# Side-chain preferences at the interface between a nanobody and a DUF1883 protein

## The target and its site

The target was a bacterial DUF1883 domain-containing protein, represented by this sequence: MNFLHWEGSAGPCDAIVVTLDHAANVQLLDDLDFSNYRADRSFHYRGGYFRRSPVVLRPPHTGHWHVVIDLGGHAGSVRAGIRVVSNAA

The binder was a nanobody of 122 residues, which started as: AVQLQASGGGFVQPGGSLRLSCAASGFTVREYAVGWFRQAPGKEREFVSYIEAFDGDTYYEDSVKGRFTISRDNSKNTVYLQMNSLRAEDTATYYCAASNFNTLKKRFVRYWGQGTQVTVSS

Co-folded model of the target and the binder:
Amino acid sequence: MNFLHWEGSAGPCDAIVVTLDHAANVQLLDDLDFSNYRADRSFHYRGGYFRRSPVVLRPPHTGHWHVVIDLGGHAGSVRAGIRVVSNAA
Amino acid sequence: AVQLQASGGGFVQPGGSLRLSCAASGFTVREYAVGWFRQAPGKEREFVSYIEAFDGDTYYEDSVKGRFTISRDNSKNTVYLQMNSLRAEDTATYYCAASNFNTLKKRFVRYWGQGTQVTVSS
């Protein structure tokens, strides 16, 4: 399955802000779940299907995170922008 | 709490019909991919049909196309599976399932309902 991918360090005091030009599945995954996603294995995720942007994701703990954006196997395209807003209070 | 309540199973002769219902609580069925899987004894749980989040496009496993129809009643927060022209190979426990994604594959399922038994025998 084709997907867009971002990775980086983030934690609960950050907001990962995703902008989309098309409705898409948006998933926040740790390293293990991203590996499982790529391998077509069972995985846990945060997120879902979003028809509007921005999408705001908050990691449950500090670590290395992946944001994965896909269309669930449907044809089409999506463009996305990703920003991390650190400890903005 | 999220619940999916499946009902409508039973015994039917080949060629008969049944209508399964999946009443949802804790989420809005229009906003999720909701559908059905089935599991025959000794087999893996297999995809049957689902209705897509929002757009409402319907998808069917090849062996049920033209015989089964999935529908959604948003006012009752319920998804239905109309099963016509039933065959012995349709005998299985049928499970309602829902995913936060726009599509419903087994690995994407977030919520499973209790099964309802469908038995087709002459």

Residues were numbered sequentially along each chain, without an antibody numbering scheme. The site centred on the target's loop and strand from Asp40 to Arg51, where the aromatic rings of Phe43, Tyr45 and Tyr49 accompanied the exposed backbone of Gly47 and Gly48. It also took in Asn25 and Gln27 on another strand, and a loop bearing Gly72 and His74. The nanobody's CDR3 covered most of this surface, while CDR2 reached target Tyr49, Arg51 and His74.

All structures and binding outcomes described here were computed predictions, not measurements. Each candidate carried one or more swaps and was compared with the template, meaning the best design up to that point.

## CDR3 and the adjoining CDR2

I would call the first candidate, N102P, a loser for predicted binding. Binder Asn102, in CDR3, had hydrogen bonded to target Asn25 through both backbone and side chain, and rested against Tyr49. The variant could not be placed confidently on the target. Proline lacks an amide hydrogen and restricts the backbone, which may have spoiled the approach to Asn25.

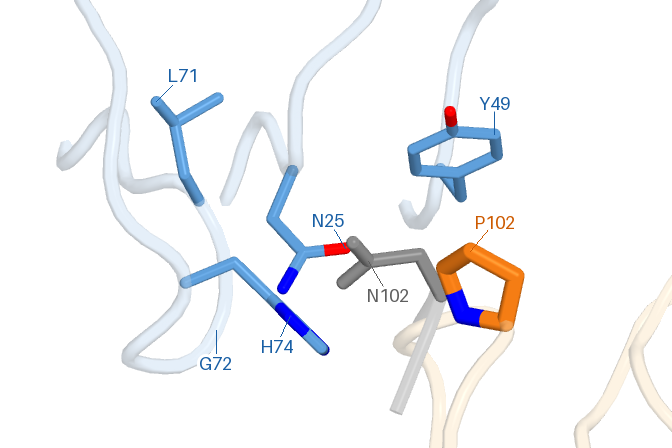
N102P, with the old side chain in gray, the new one in orange, and target Asn25, Tyr49 and His74 among the residues in blue. Each close-up shows one of several predicted models, with close polar atoms joined by dashes; some don't hold up in repeat predictions, and the text doesn't count them.

The predicted consequence of R110L was weakened binding. Arg110, late in CDR3, had only grazed target Tyr45 and Gly47, yet leucine left the complex uncertain. Such light contacts did not explain the loss.

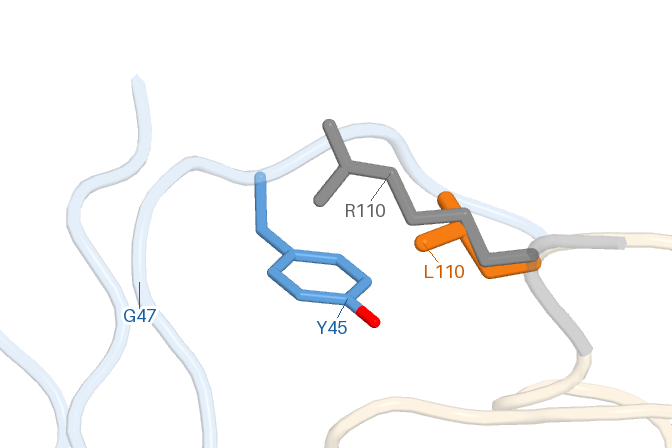
R110L beside target Tyr45 and Gly47.

The binder with F54Y, N100D and R107E was expected to bind far less avidly than the template. In CDR2, Phe54 had lain against target Tyr49 and Arg51. In CDR3, Asn100 had paired its backbone with that of target Tyr49, and Arg107 had formed a salt bridge with target Asp40. No reliable arrangement emerged. Glutamate facing Asp40 plausibly introduced repulsion, although that swap was not isolated.

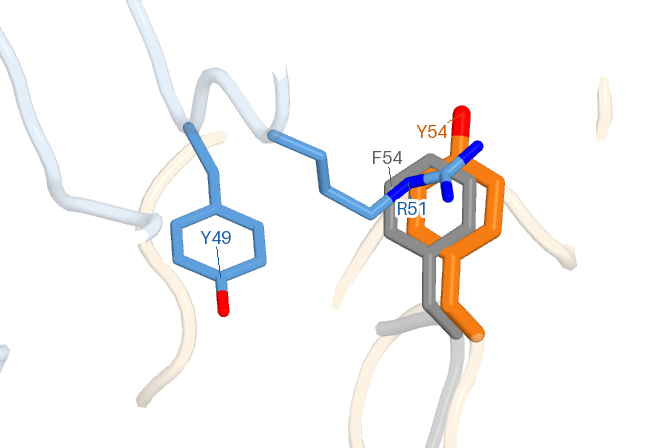
F54Y near target Tyr49 and Arg51, with the variant laid onto the template's pose.

As a variant of the template, Y50N with F54L was a weaker predicted binder. Of these CDR2 residues, Tyr50 had made no steady target contact, whereas Phe54 had offered a flat ring to target Tyr49 and Arg51. The variant's placement was doubtful, and the loss of either ring could have been responsible.

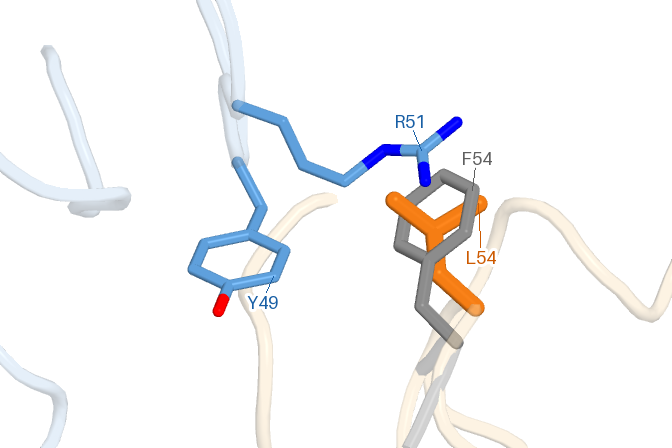
F54L beside target Tyr49 and Arg51.

Relative to the template, N100D alone was predicted to bind worse. Binder Asn100 had leaned on target Tyr45 while pairing with the Tyr49 backbone, and aspartate gave no dependable complex. Since the two side chains are nearly the same shape, the likely cost was a negative charge beside an aromatic ring and backbone carbonyls.

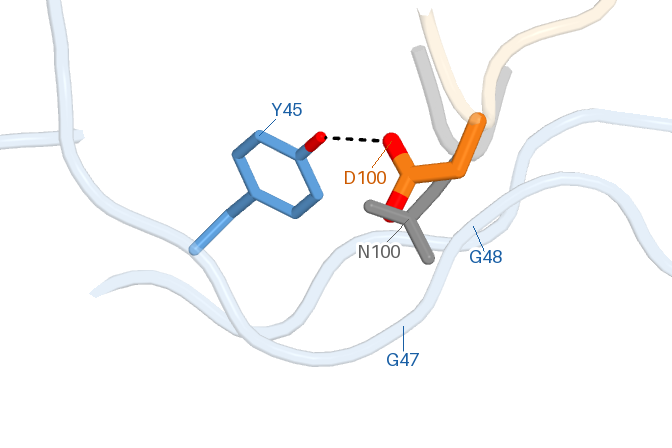
N100D beside target Tyr45, Gly47 and Gly48.

The combined F54D and R107N change hurt modelled binding. It removed both the ring that met target Tyr49 and Arg51 and the charge that met target Asp40, leaving the binding geometry unresolved. Any attraction between the new aspartate and Arg51 was apparently too little to compensate.

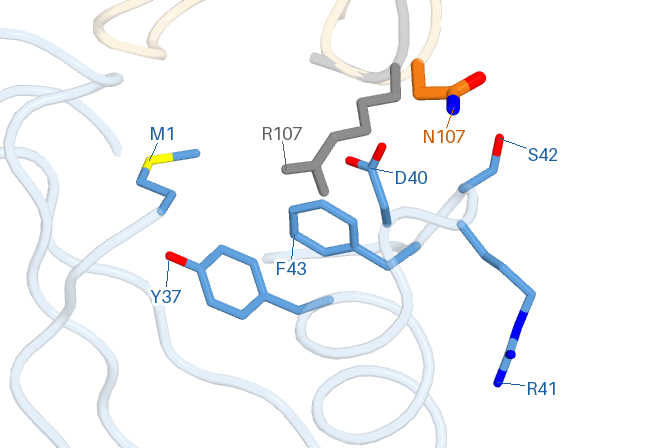
R107N laid onto the template's pose, near target Asp40, Arg41, Ser42 and Phe43.

I would count N100S with R107G as a predicted loss for binding. Serine shortened the side chain beside target Tyr45, and glycine removed the one that had reached target Asp40. No convincing complex resulted. The missing salt bridge or a more flexible CDR3 could have contributed, but the swaps were not separated.

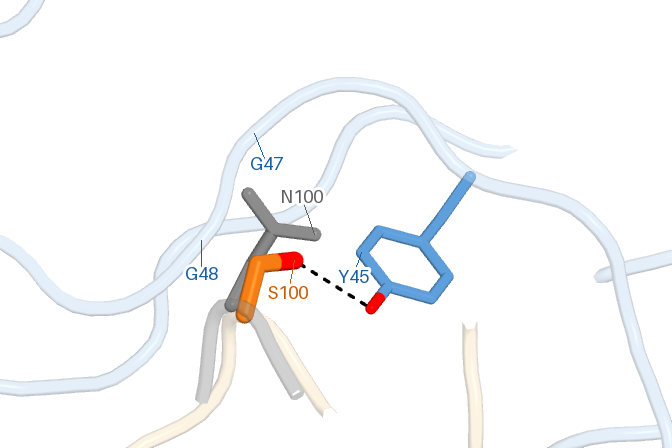
N100S beside target Tyr45, Gly47 and Gly48.

The computed consequence of F101W with R110K was weaker binding. Binder Phe101, in CDR3, had sat among target Asn25, Gln27, Tyr45 and Gly48, and the variant found no secure position. Tryptophan may have been too bulky there, or lysine may have been a poor substitute for Arg110 despite keeping its charge.

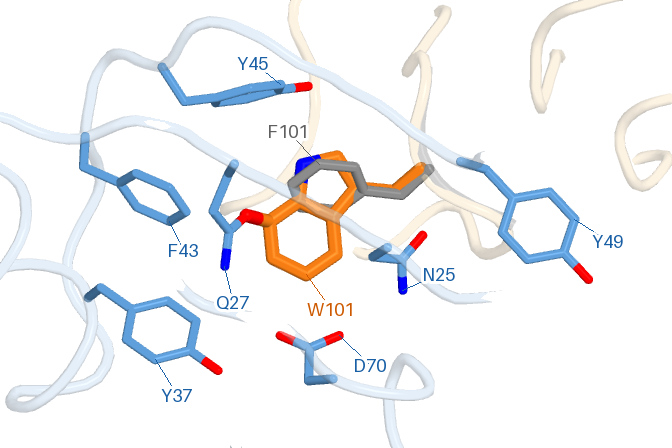
F101W among target Asn25, Gln27, Phe43, Tyr45 and Tyr49.

With F101L, the binder was expected to bind far more avidly than the template. Leucine touched the same target residues as phenylalanine had: Asn25, Gln27, Tyr45 and Gly48. Next to it, binder Asn100 gained hydrogen bonds to target Tyr45 and the Gly47 backbone. Binder Tyr50 replaced Glu52 as the partner of target His74, and binder Phe108 lost its backbone hydrogen bond to target Tyr45. The smaller, still hydrophobic side chain probably let the loop settle more comfortably. This candidate became the template.

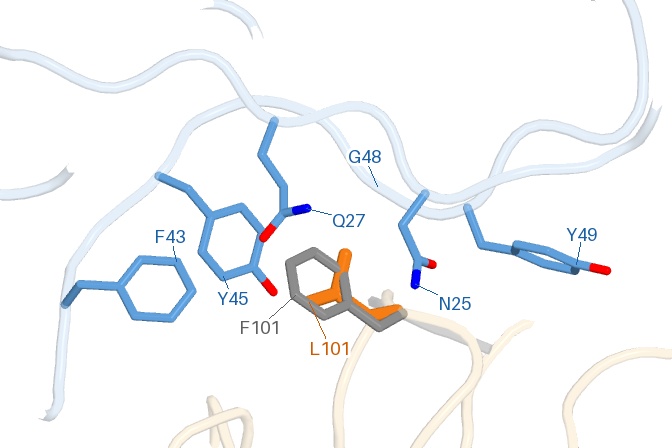
F101L among target Asn25, Gln27, Tyr45 and Gly48.

## The surface around target Phe43 and Tyr45

As a variant of the new template, F54T with F108R was a weaker binder in the prediction. Binder Thr54 hydrogen bonded to target Arg51 in place of the ring contact. Binder Phe108 had touched target Met1, Tyr37 and Phe43, whereas Arg108 kept only Phe43 and formed a salt bridge with Asp40. Binder Arg107 lost its own hold on Asp40, so the new arginine seemed merely to displace its neighbour while giving up hydrophobic contact.

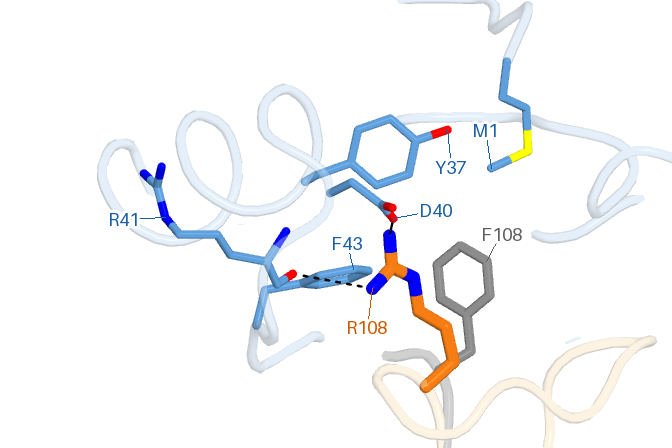
F108R near target Met1, Tyr37, Asp40 and Phe43.

Relative to the template, the candidate with N100M, L101T and T103N was predicted to bind far worse. Methionine removed the amide that had bonded to target Tyr45 and Gly47, threonine put a short polar group in leucine's place, and asparagine replaced the threonine lying against target Gly72. The complex became indeterminate, perhaps because the centre of CDR3 no longer fitted, but no single swap could be blamed.

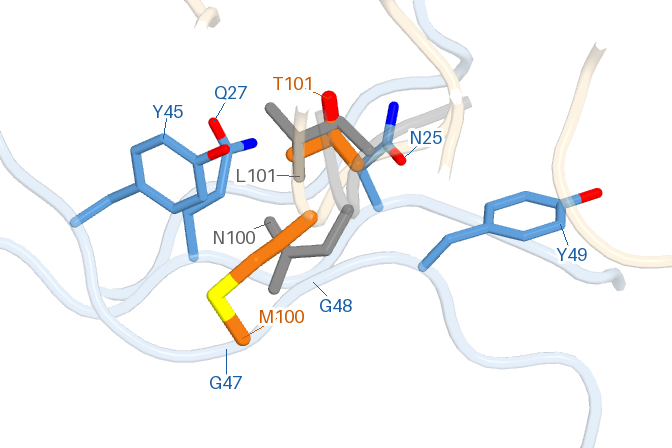
L101T and N100M among target Asn25, Gln27, Tyr45 and Gly47.

The S99V and F108I change hurt predicted binding. Binder Ser99 had brushed target Tyr45, and valine added only faint contact with Gly48 and Tyr49. Ile108 retained target Phe43 but no longer reached Met1 or Tyr37. The nanobody shifted, so that Glu31 in CDR1 gained a salt bridge with target Arg46 and a backbone pairing with Gly47, while CDR2 lost contacts with target His74 and Arg51. The exchange appeared to be unfavourable.

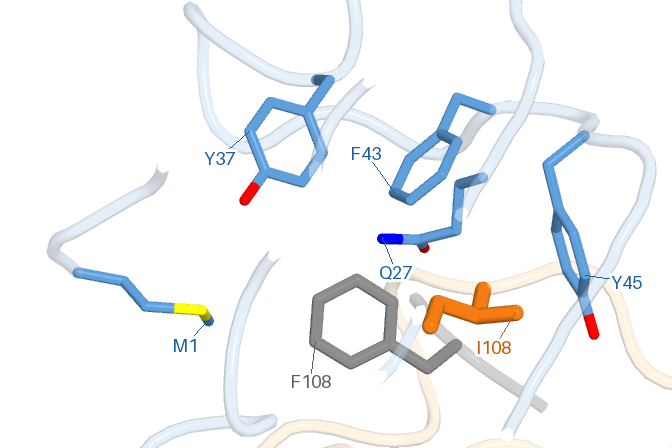
F108I near target Met1, Tyr37, Phe43 and Tyr45.

The binder with Y59Q, N100V and R110V was expected to bind far less avidly than the template. Tyr59 in CDR2 had rested on target His74, while binder Asn100 and, more lightly, Arg110 had met target Tyr45 and Gly47. The variant had no trustworthy placement. Valine branches close to the backbone and might have disturbed the pairing at position 100, though the other swaps could have mattered as much.

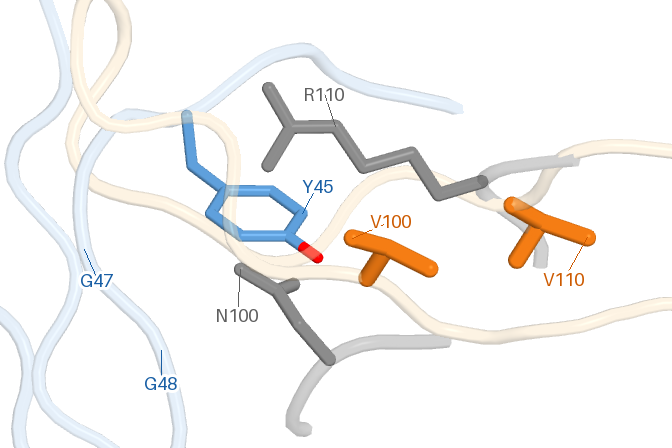
N100V and R110V laid onto the template's pose, beside target Tyr45, Gly47 and Gly48.

As a variant of the template, the candidate with F54Y, N100A and F108N was a stronger predicted binder. Tyr54 reached target Tyr49 as well as Arg51. Ala100 gave up the asparagine's side-chain bonds, but its backbone still paired with target Tyr49 and also bonded to Tyr45. Asn108 lost target Met1 and Tyr37, kept Phe43 and made a backbone hydrogen bond to Tyr45.

Elsewhere, binder Ser99 gained a hydrogen bond to target Tyr45, and binder Arg107 reached target Ser42. Target His74 bonded to binder Glu52 again, while losing contacts with Tyr50, Tyr59 and the Asn102 backbone. The rearranged bonding around Tyr45 may have supplied the gain, but the credit belonged to the swaps jointly, and all three were carried forward.

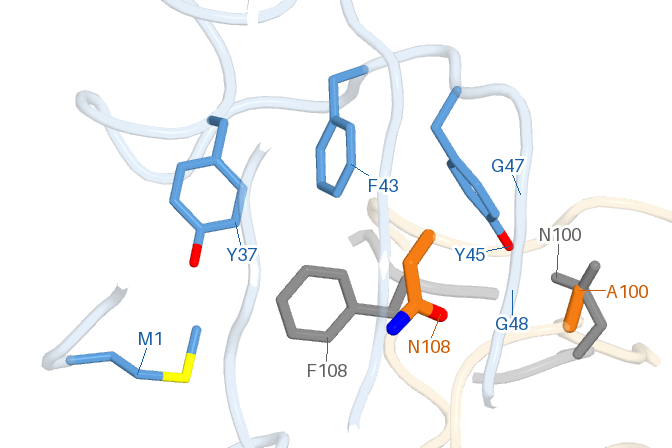
N100A and F108N near target Phe43, Tyr45, Gly47 and Gly48.

## The surface around target Asn25 and His74

I would call E52K with N102P and N108T a heavy loser for predicted binding. Lysine reversed the charge of the CDR2 residue bonded to target His74. Proline replaced an asparagine that had bonded to target Asn25 and the Leu71 backbone, and threonine altered the side chain against target Phe43. No clear complex formed in the model. Proline had already been unfavourable alone, making it a likely contributor.

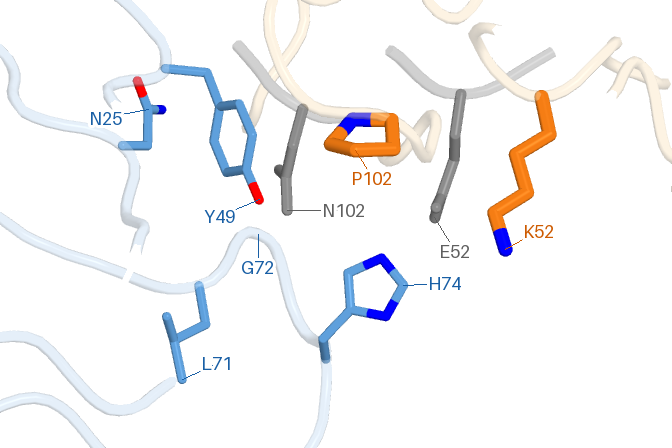
N102P and E52K near target Asn25, Tyr49, Leu71 and His74.

The predicted consequence of A53P with N102I was strengthened binding. In CDR2, Ala53 had scarcely reached target Tyr49, whereas proline lay against it. Ile102 surrendered the side-chain hydrogen bonds to target Asn25 and Leu71, kept the backbone bond to Asn25, and nestled against Asn25, Tyr49 and His74. This suggested that the backbone at position 102 mattered more than the side-chain amide, consistent with the N102P results. Neither swap was tested alone, and both entered the template.

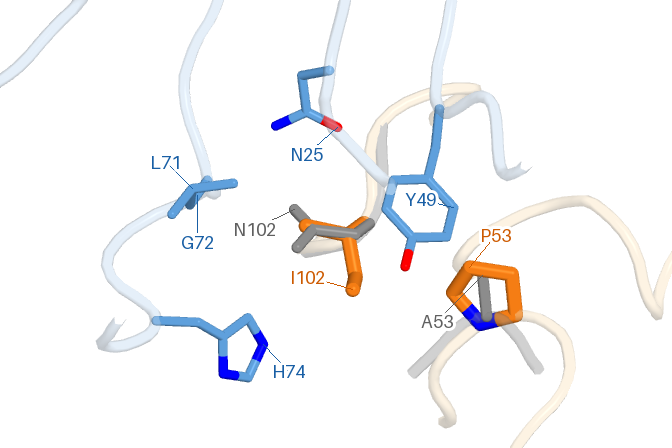
N102I and A53P near target Asn25, Tyr49 and His74.

## The flanks of CDR3

The binder with E52T, S99M and N108M was expected to bind far less avidly than the template. Binder Glu52 had hydrogen bonded to target His74, and Ser99 to target Tyr45, while Asn108 had met target Phe43 and Tyr45. The variant could not be positioned reliably. Threonine may have been too short to reach His74, and the methionines may have crowded Tyr45.

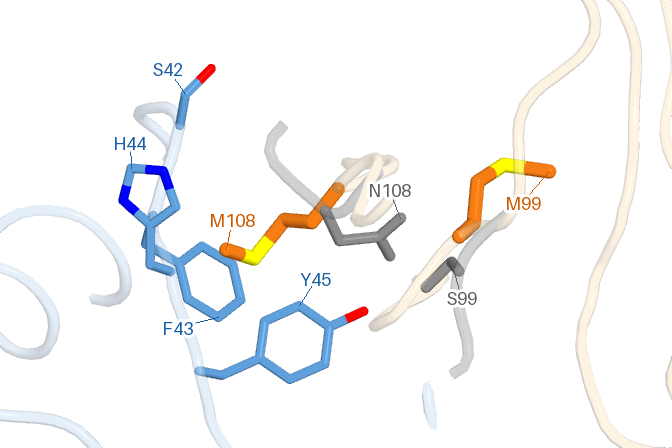
N108M and S99M laid onto the template's pose, near target Ser42, Phe43, His44 and Tyr45.

As a variant of the template, S99L with R110W was a far weaker predicted binder. In this template, Arg110 lay along target Tyr45 and hydrogen bonded to the backbones of Tyr45 and Gly47, while Ser99 also bonded to Tyr45. With bulky hydrophobic residues at both positions, the complex was uncertain, plausibly through lost hydrogen bonds, crowding or both.

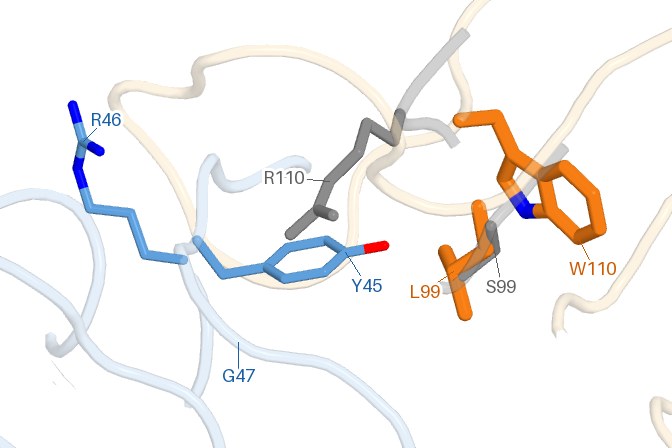
R110W and S99L laid onto the template's pose, beside target Tyr45, Arg46 and Gly47.

## The interface as a whole

The best design combined A53P, F54Y, N100A, F101L, N102I and F108N. It had a confidently modelled interface and was predicted to bind far better than the start.

Its sequence was: AVQLQASGGGFVQPGGSLRLSCAASGFTVREYAVGWFRQAPGKEREFVSYIEPYDGDTYYEDSVKGRFTISRDNSKNTVYLQMNSLRAEDTATYYCAASALITLKKRNVRYWGQGTQVTVSS

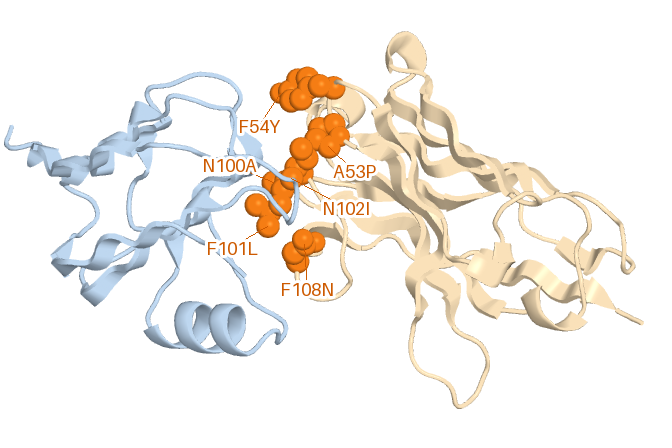
The final complex, with the target in pale blue, the binder in pale orange and the side chains that differ from the start as orange spheres.

The predictions favoured a binder whose CDR3 backbone could hydrogen bond along target Asn25, Phe43, Tyr45 and Tyr49. The clearest side-chain preference was for a medium-sized hydrophobic residue, leucine, at binder position 101. On the evidence of combined swaps, they also favoured a small alanine at 100, isoleucine at 102 and asparagine at 108, with proline at 53 and an aromatic ring at 54 covering target Tyr49. Around this centre, the preferred binder kept its polar contacts: Glu52 with target His74, Ser99 and Arg110 with target Tyr45, and Arg107 with target Asp40.

Single swaps argued against proline at 102, aspartate at 100 and leucine at 110. Combined swaps argued, less directly, against enlarging position 99, placing tryptophan or threonine at 101, removing the ring at 54, and giving up the positive charge at 107.